# Shaping a nanobody to a mixed surface on diadenosine tetraphosphate hydrolase

A surface that mixes hydrophobic strands with polar, charged loops asks two things of a binder: it must cover nonpolar side chains closely, and it must offer partners to the polar groups it takes away from water. The site considered here, on diadenosine tetraphosphate hydrolase from Ignavibacteria, is such a surface, and the binder is a nanobody. All structures and binding outcomes below are computational predictions, not measurements.

Target sequence: MSEYIFKDEIVFISNAFTIGQDWECPIPAFFILVPNRKIRTIDELTEEEASEYIFLVRKLRKGMKDILNIQDVYFFQNEDTKHNYHLWIFPRHSWMEPFGKEIKSVKPIMDYSIKEMMKENVLAEVRSCVQKMKLFMNNR

Starting nanobody: QVQLVESGGGLVRTGGSLRLSCAASGSISGPKIFKWYRQAPGLQREWIATILINGRTNYASSVEGRFTGSRENEETVYLYLNNLEPEDTAVYYCEVFVWGELLDYWGQGTQVTVSS

Computed backbone of the complex, before any changes:
Amino acid sequence: MSEYIFKDEIVFISNAFTIGQDWECPIPAFFILVPNRKIRTIDELTEEEASEYIFLVRKLRKGMKDILNIQDVYFFQNEDTKHNYHLWIFPRHSWMEPFGKEIKSVKPIMDYSIKEMMKENVLAEVRSCVQKMKLFMNNR
Amino acid sequence: QVQLVESGGGLVRTGGSLRLSCAASGSISGPKIFKWYRQAPGLQREWIATILINGRTNYASSVEGRFTGSRENEETVYLYLNNLEPEDTAVYYCEVFVWGELLDYWGQGTQVTVSS
């Protein structure tokens, strides 16, 4: 059971959703969107919640592009665990190229980050990305 | 694993007040979203308040202005019930979402009874 590595990792909070940095992997700008109400699957969102969901996803992606200069992301989620619904917004950084592309690269990259990237300069970059996106998501 | 303990329920007269508490304990620290619900006999469970990670609290219209949620710390929240009416009689439940686990946990509930 892991401790939180980032105390100020939350980027945006609304009545229906919370967006924050993944707490296990020190990958800058690896964000997770979570509904505040307990749901298991996306079809459980109300129409009002679904409208806000897509609005927030679009806004987050725009900020990642415009503020953080992240050119490519993966969006995914899985339902085959006991976790509540959550959407991963996984950034592609240039240092990830040796791991290859596509969904199969994600696990090796995450494992590498846990093993090799728990360093002060990386954690500072994660926090910097969070702070920039906090400002963007709450002011536009 | 996370364990929730609600307390503070009881019998109170119309117009009275109570403070409910919900304490999360377990092996994990970190951000939590607390939610209060209630369920009267024969009715569906009703959401009444959400205390967000940053302490901001949202309320159902049925209780807004009368109930106040607050966060003491990452593990403990309160729900202040004021100007209670007989229709507020219910079992009050706390639910917590633990960010680091991406899981919700429920308490056993505490009974609030408002007599006329």
């Amino acid at each position: 059971m892991s401790e939180y590595i980032f105390k100020d990792e939350i980027v945006f909070i609304s009545n229906a959703f919370t967006i924050g940095q993944d707490w296990e992997c020190p990958i800058p700008a690896f964000f997770i969107l979570v509904p505040n109400r307990k749901i298991r699957t996306i079809d459980e969102l109300t129409e009002e919640e679904a409208s806000e969901y897509i609005f927030l996803v679009r806004k987050l992606r725009k900020g990642m592009k415009d503020i953080l200069n992240i050119q490519d992301v993966y969006f995914f989620q899985n339902e085959d665990t006991k976790h509540n619904y959550h959407l991963w917004i996984f950034p592609r950084h240039s240092w990830m190229e040796p791991f290859g592309k596509e969904i199969k690269s994600v696990k090796p990259i995450m494992d590498y980050s846990i093993k090799e990237m728990m360093k002060e300069n990386v954690l500072a970059e994660v926090r910097s990305c969070v702070q920039k996106m906090k400002l963007f998501m709450n002011n536009r | 694993q996370v364990q929730l303990v609600e307390s503070g329920g009881g019998l109170v007269r119309t117009g009275g007040s109570l403070r409910l508490s919900c304490a999360a304990s377990g092996s994990i620290s970190g951000p939590k979203i607390f939610k209060w619900y209630r369920q009267a006999p024969g009715l569906q469970r009703e959401w009444i308040a959400t205390i967000l990670i940053n302490g901001r609290t949202n309320y159902a219209s049925s209780v807004e202005g009368r109930f106040t949620g607050s966060r003491e710390n990452e593990e403990t929240v309160y729900l202040y019930l004021n100007n209670l009416e007989p229709e507020d009689t219910a079992v009050y439940y706390c639910e917590v979402f633990v960010w680091g686990e991406l899981l919700d946990y429920w308490g056993q509930g505490t009974q609030v009874t408002v007599s006329s």

Numbering is sequential along each chain and follows no antibody scheme. Every change is made in the binder's CDR loops, starting from the best design so far.

## 1. Ile53Trp

Binder Ile53, in CDR2, rests against target Ile10 and Ile13. Introducing Ile53Trp gives a predicted decline in binding. The variant has no reliable pose, so its contacts cannot be read, but an indole may be too large for the space beside these isoleucines. The starting design is kept.

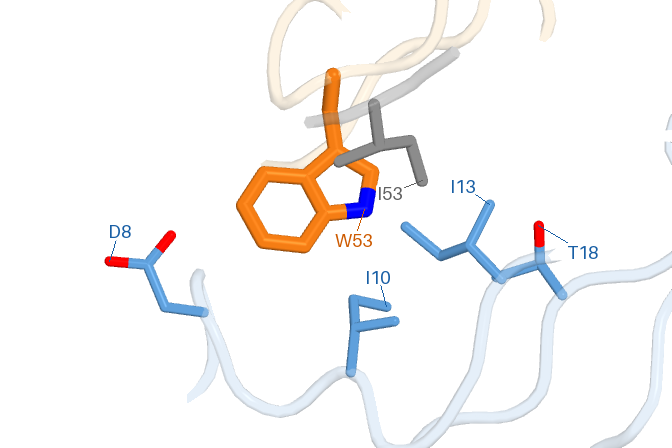
Ile53Trp near target Ile10, Ile13 and Thr18, with the old side chain gray, the new one orange and target residues blue. In every panel, a dashed line is a polar contact in that particular model; only those that persist from model to model count as bonds in the text.

## 2. Leu102Phe

In CDR3, Leu102 touches target His83 and His86 and forms a backbone-to-backbone hydrogen bond with target Asn84. After Leu102Phe, the binder is predicted to hold the target about as tightly as before. The ring keeps the hydrogen bond and His86, but exchanges His83 for target Ile32 and Val34, apparently an even trade. The change is not adopted.

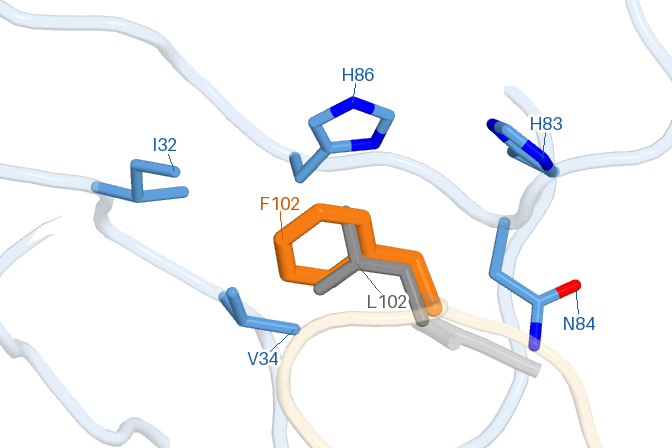
Leu102Phe with target Ile32, Val34, His83, Asn84 and His86.

## 3. Asp104Pro

Asp104, further along CDR3, lies against target Lys38. Following Asp104Pro, the binder is expected to bind less tightly. No dependable pose emerges. Proline removes a negative charge next to a lysine and constrains the backbone, and either could be costly. Asp104 stays.

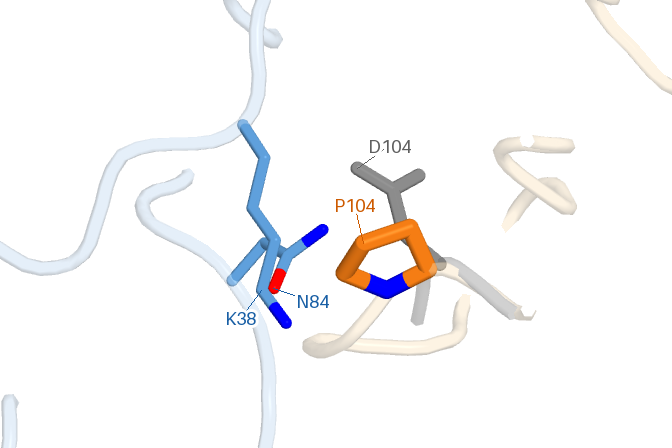
Asp104Pro, laid onto the earlier design's pose, beside target Lys38 and Asn84.

## 4. Lys35Arg

Binder Lys35, in CDR1, donates a hydrogen bond to the backbone of target Asn36. Set against the starting design, the Lys35Arg variant is far superior in predicted binding.

Arginine keeps that bond and also reaches target Lys38. Nearby, binder Glu95 gains a salt bridge to Lys38 and binder Asn58 bonds to the backbone of target Asn15, while binder Phe97 and Leu102 lose contacts around target His83 and Asn84. The longer side chain, with its broad guanidinium group, may allow a better arrangement of the whole polar network. This becomes the best design so far.

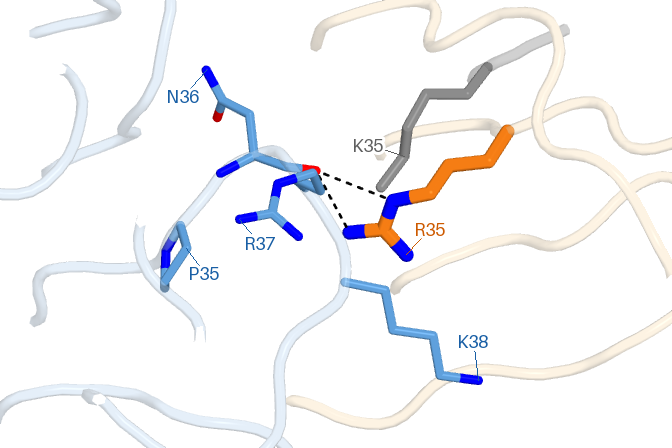
Lys35Arg beside the target stretch from Pro35 to Lys38.

## 5. Arg35Lys, Asn58Asp and Glu95Thr

These changes replace Arg35, which meets target Asn36 and Lys38; Asn58 in CDR2, bonded to the target Asn15 backbone; and Glu95 in CDR3, paired with Lys38. Here the prediction is that binding is sharply down. The variant cannot be placed with confidence. Dismantling the polar network is a plausible cause, although no one change can be singled out. All are discarded.

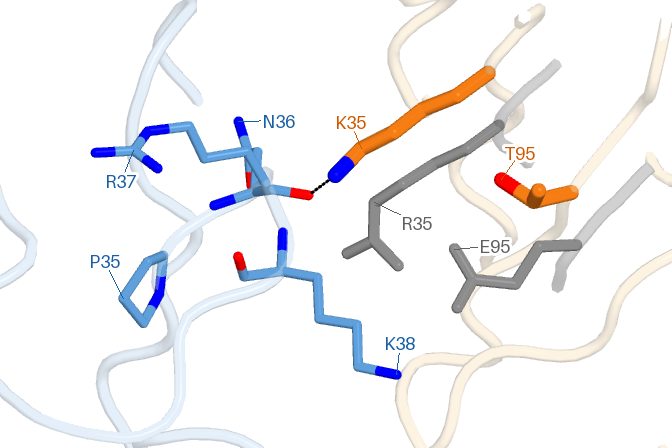
Arg35Lys and Glu95Thr near target Pro35, Asn36, Arg37 and Lys38.

## 6. Pro31His

Pro31, in CDR1, sits on target Glu9 and Ile10. Modelled binding by the Pro31His variant trails that of the best design so far. Histidine retains Ile10 and bonds to the backbone of target Lys7, but leaves Glu9. The new bond may not repay the loss of proline's rigidity and compact fit, so proline remains.

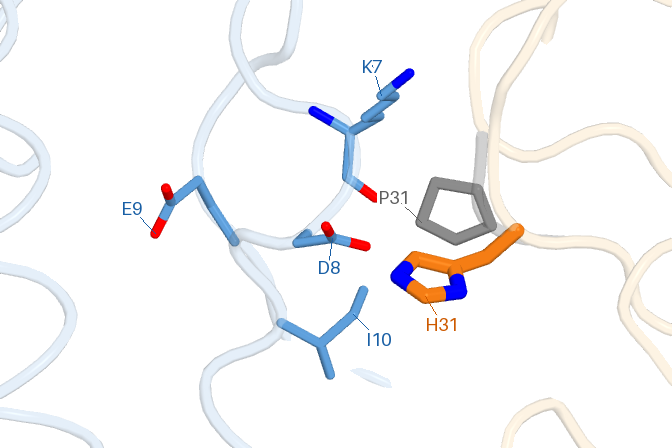
Pro31His with target Lys7, Asp8, Glu9 and Ile10.

## 7. Gly30Met

The neighbouring Gly30 makes a backbone hydrogen bond to target Tyr4. Introducing Gly30Met produces no appreciable shift in predicted binding. Methionine spreads over target Tyr4, Lys7 and Trp23, but the glycine's bond disappears, and binder Ile53 parts from target Ile10. Gains and losses seem to cancel, and glycine is kept.

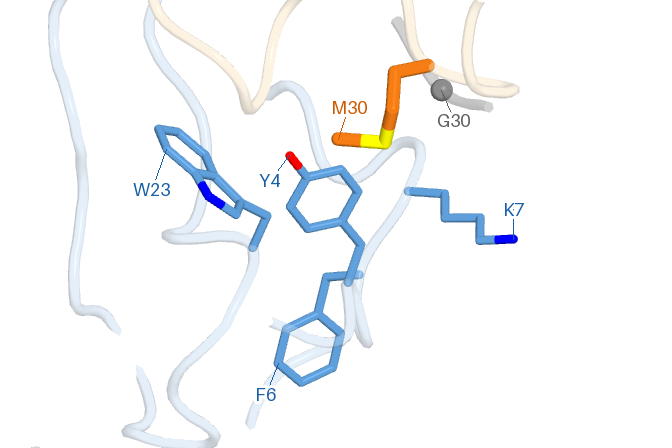
Gly30Met with target Tyr4, Phe6, Lys7 and Trp23.

## 8. Gly100Phe, Glu101Ile and Leu103Phe

In CDR3, Gly100 grazes target Trp23, the backbone of Glu101 bonds to target His83, and Leu103 lies on target Lys82 and His83. After Gly100Phe, Glu101Ile and Leu103Phe, the binder is expected to hold on more loosely.

Phe100 covers target Tyr4, Lys7 and Trp23, and Phe103 keeps the leucine's partners. However, Ile101 loses the hydrogen bond, and binder Trp99 slips off target Ile19. The added hydrophobic bulk may disturb the loop's seating, but the changes cannot be separated. None is retained.

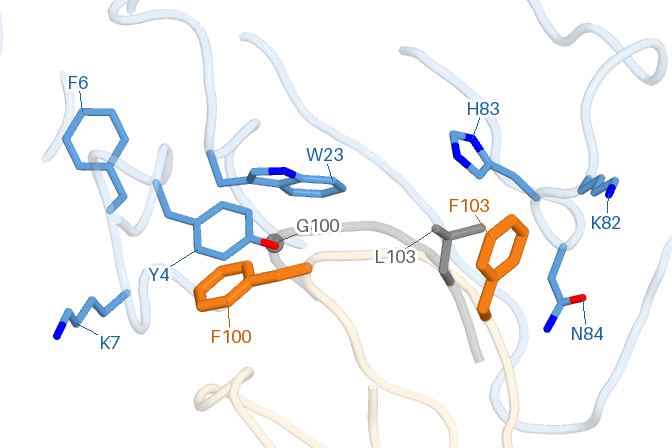
Gly100Phe and Leu103Phe with target Tyr4, Lys7, Trp23, Lys82 and His83.

## 9. Arg35Lys, Glu101Asp and Asp104Ser

This variant alters Arg35, at target Asn36 and Lys38; Glu101, bonded to target His83; and Asp104, which touches Lys38 and bonds to target Asn84. Following these changes, the binder is predicted to bind much less tightly.

Asp101 and Ser104 preserve their predecessors' contacts. Lys35 still bonds to Asn36 but touches target Arg37 in place of Lys38, and the binder's Glu95 salt bridge and Asn58 hydrogen bond vanish. This undoes gains seen in variant 4, which implicates the return to lysine without clearing the other changes. The variant is dropped.

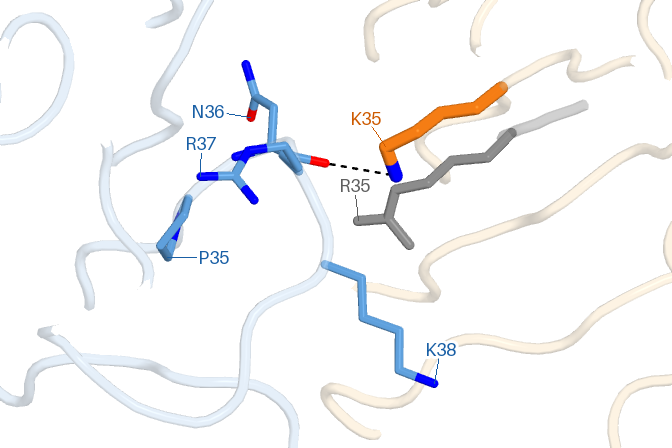
Arg35Lys with target Pro35, Asn36, Arg37 and Lys38.

## 10. Gly100Arg

Gly100 has only a glancing contact with target Trp23. Compared with the best design so far, the Gly100Arg variant shows superior computed binding. Arginine lies against Trp23 and forms a salt bridge with target Glu9, which binder Trp99 now touches as well. Unlike glycine or phenylalanine, it can both cover an aromatic ring and pair with an acid, which probably explains the gain. Arg100 is carried forward.

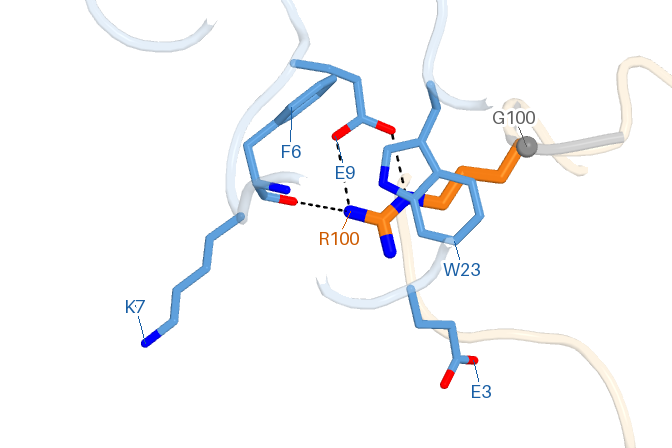
Gly100Arg with target Glu9 and Trp23 and the nearby Glu3, Phe6 and Lys7.

## 11. Ile53Pro

Ile53 still spans target Ile10 and Ile13. For Ile53Pro, predicted binding is down. Proline reaches only Ile13 and may also strain CDR2. Taken with the tryptophan result, this suggests that the position suits a medium-sized aliphatic side chain, and isoleucine stays.

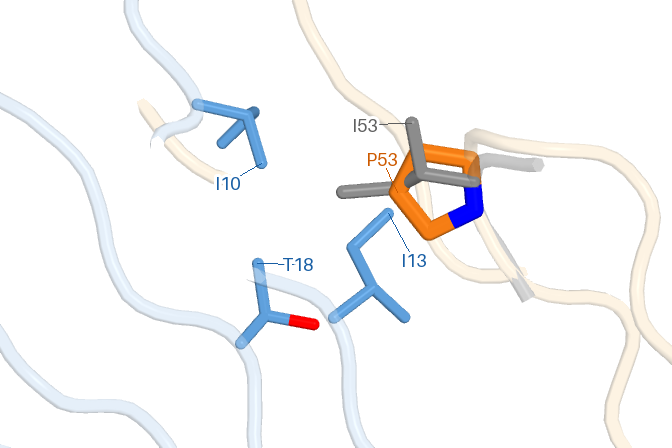
Ile53Pro with target Ile10, Ile13 and Thr18.

## 12. Phe97Arg

Phe97, in CDR3, leans on target Val34. Predicted binding by the Phe97Arg variant falls behind that of the best design so far. Arginine bonds to the backbone of target Pro35 but gives up Val34, while binder Arg35 and Glu95 no longer press on target Lys38. Another positive charge may be unwelcome so close to target Arg37 and Lys38. The change is rejected.

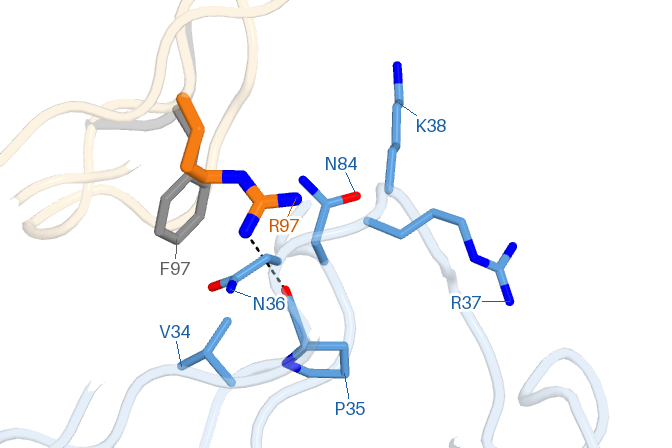
Phe97Arg with target Val34 through Lys38, and Asn84.

## 13. Glu101Leu, Leu103Tyr and Asp104Val

At this stage Glu101 only brushes target His83, Leu103 covers target Lys82 and His83, and Asp104 bonds to target Asn84. Introducing Glu101Leu, Leu103Tyr and Asp104Val brings a decline in modelled binding. Leu101 finds no lasting partner, Tyr103 keeps only His83, and Val104 cannot make the hydrogen bond. Removing two acids from a loop facing lysines may also contribute. The three are set aside together.

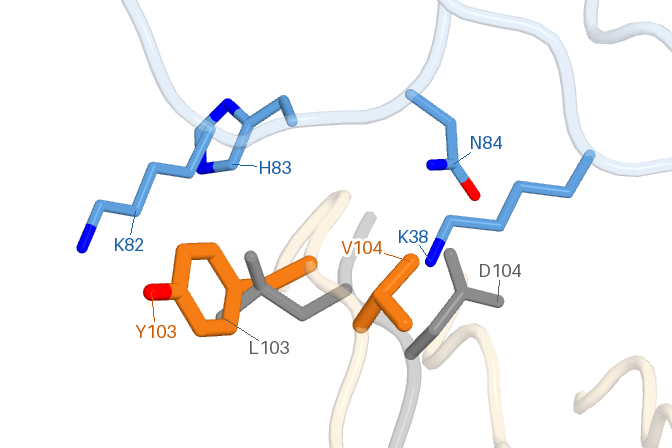
Leu103Tyr and Asp104Val with target Lys38, Lys82, His83 and Asn84.

## 14. Asn54Asp

Asn54, in CDR2, touches target Ile13. After Asn54Asp, the binder's predicted hold on the target is essentially unchanged. Aspartate has nearly the same shape and makes the same contact. Binder Arg56 gains a bond to the Ile13 backbone, without evident benefit, and the change is not taken up here.

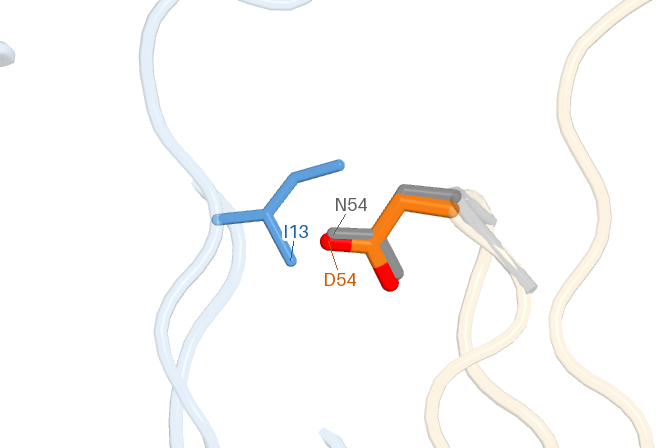
Asn54Asp beside target Ile13.

## 15. Ile28Arg, Ser29Tyr and Arg100Phe

In CDR1, Ile28 rests on target Trp23 and Ser29 has no stable partner, while Arg100 in CDR3 engages Trp23 and target Glu9. Following Ile28Arg, Ser29Tyr and Arg100Phe, the binder is expected to bind less tightly.

Arg28 scarcely reaches Trp23, and Tyr29 finds nothing to hold. Phe100 stays on Trp23 but cannot form the salt bridge, and binder Pro31 and Trp99 also leave Glu9. Losing Glu9 is a likely cost, though the CDR1 changes may share responsibility. None is kept.

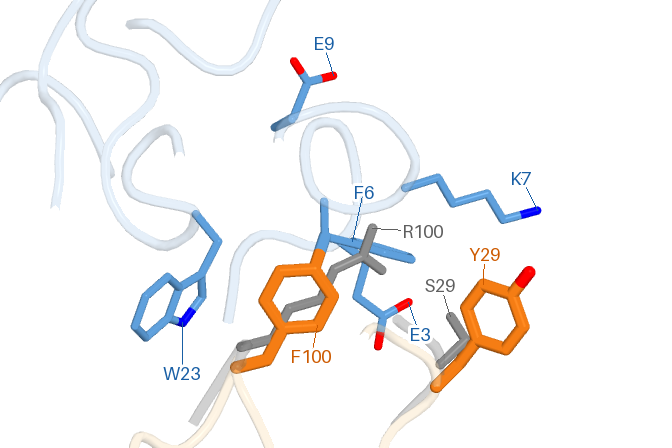
Arg100Phe and Ser29Tyr, with target residues including Glu9 and Trp23.

## 16. Asn54Asp, Phe97Leu and Leu102Phe

Here Asn54 touches target Ile13, Phe97 touches target Val34, and Leu102 lies on target His86 with a backbone bond to target His83. Set against the best design so far, the variant with Asn54Asp, Phe97Leu and Leu102Phe is superior in predicted binding.

Asp54 stays on Ile13, and Leu97 settles against target Asn36 and Arg37. Phe102 covers target Ile32, Val34, His83 and His86 and bonds backbone to backbone with target Asn84. Binder Arg35 moves to Arg37, giving up its Asn36 bond. Asn54Asp and Leu102Phe each made little difference alone in earlier designs, so the smaller Leu97 may leave room for Phe102 to take over Val34. Phe97Leu is never tested alone, however, and the credit belongs to the set. All three are carried forward.

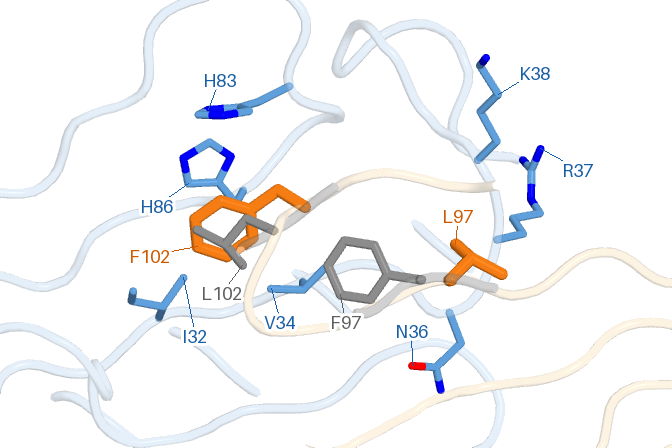
Leu102Phe and Phe97Leu with target Ile32, Val34, Asn36, Arg37, His83 and His86.

## 17. Leu97Thr

Leu97 fits against target Asn36 and Arg37. For Leu97Thr, computed binding is steeply down. Threonine makes no persistent contact, binder Ile33 loses Asn36, and binder Leu52 loses target Ile13. Binder Arg35 recovers its Asn36 bond, but this does not compensate. A short, polar side chain probably leaves a gap that leucine or phenylalanine would fill. Leucine is retained.

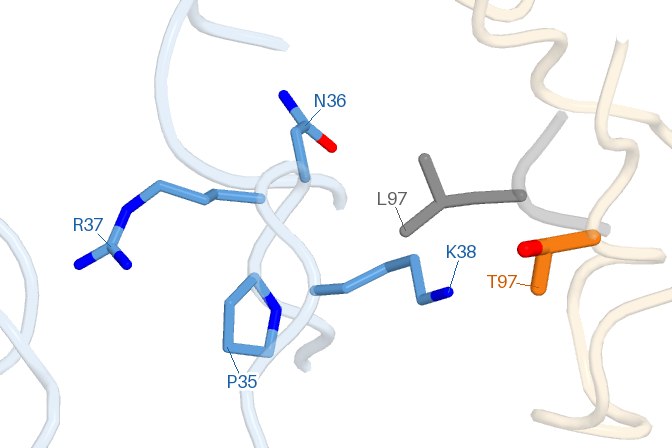
Leu97Thr with target Pro35, Asn36, Arg37 and Lys38.

## What this target wants from a binder

The best design overall is variant 16, carrying Lys35Arg, Asn54Asp, Phe97Leu, Gly100Arg and Leu102Phe. It is predicted to bind far better than the starting nanobody, and its interface is modelled with confidence.

Final nanobody: QVQLVESGGGLVRTGGSLRLSCAASGSISGPKIFRWYRQAPGLQREWIATILIDGRTNYASSVEGRFTGSRENEETVYLYLNNLEPEDTAVYYCEVLVWREFLDYWGQGTQVTVSS

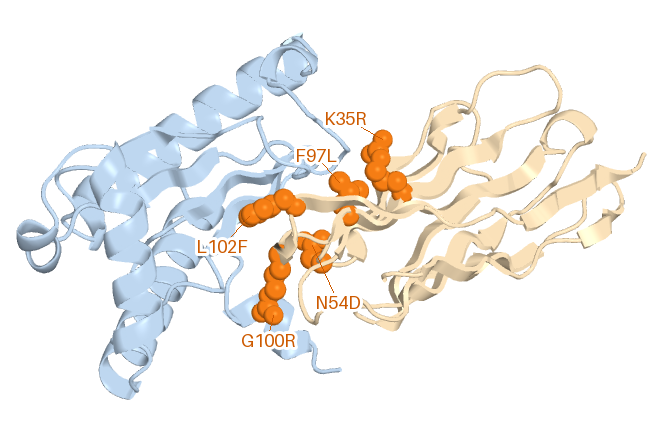
The final complex, with the target pale blue, the binder pale orange and the side chains that differ from the start as orange spheres.

On the target's strands, the predictions favor well-fitted hydrophobic side chains. Binder Leu52 and Ile53 cover target Ile13, while binder Trp99, which is never varied, and Phe102 share target Ile32 and Val34. Phenylalanine at 102 is favored only in combination, alongside Asp54 and Leu97. Position 97 itself appears to need a nonpolar side chain long enough to reach the target.

On the loops, they favor particular polar partners. Arginine is preferred to lysine at binder position 35, beside target Asn36 to Lys38, and arginine at 100 serves both target Glu9 and Trp23. Binder Asp104 pairs with target Lys38 and bonds to target Asn84, while binder Pro31 and Leu103 cover the target's Glu9–Ile10 and Lys82–His83 segments.

The predictions disfavor tryptophan or proline at binder position 53, histidine at 31, arginine or threonine at 97, and proline at 104, as well as the combinations that remove acids from CDR3. Extra contact alone, as with methionine at 30, brings no predicted gain; the side chains favored are those that match the size and charge of the patch they face.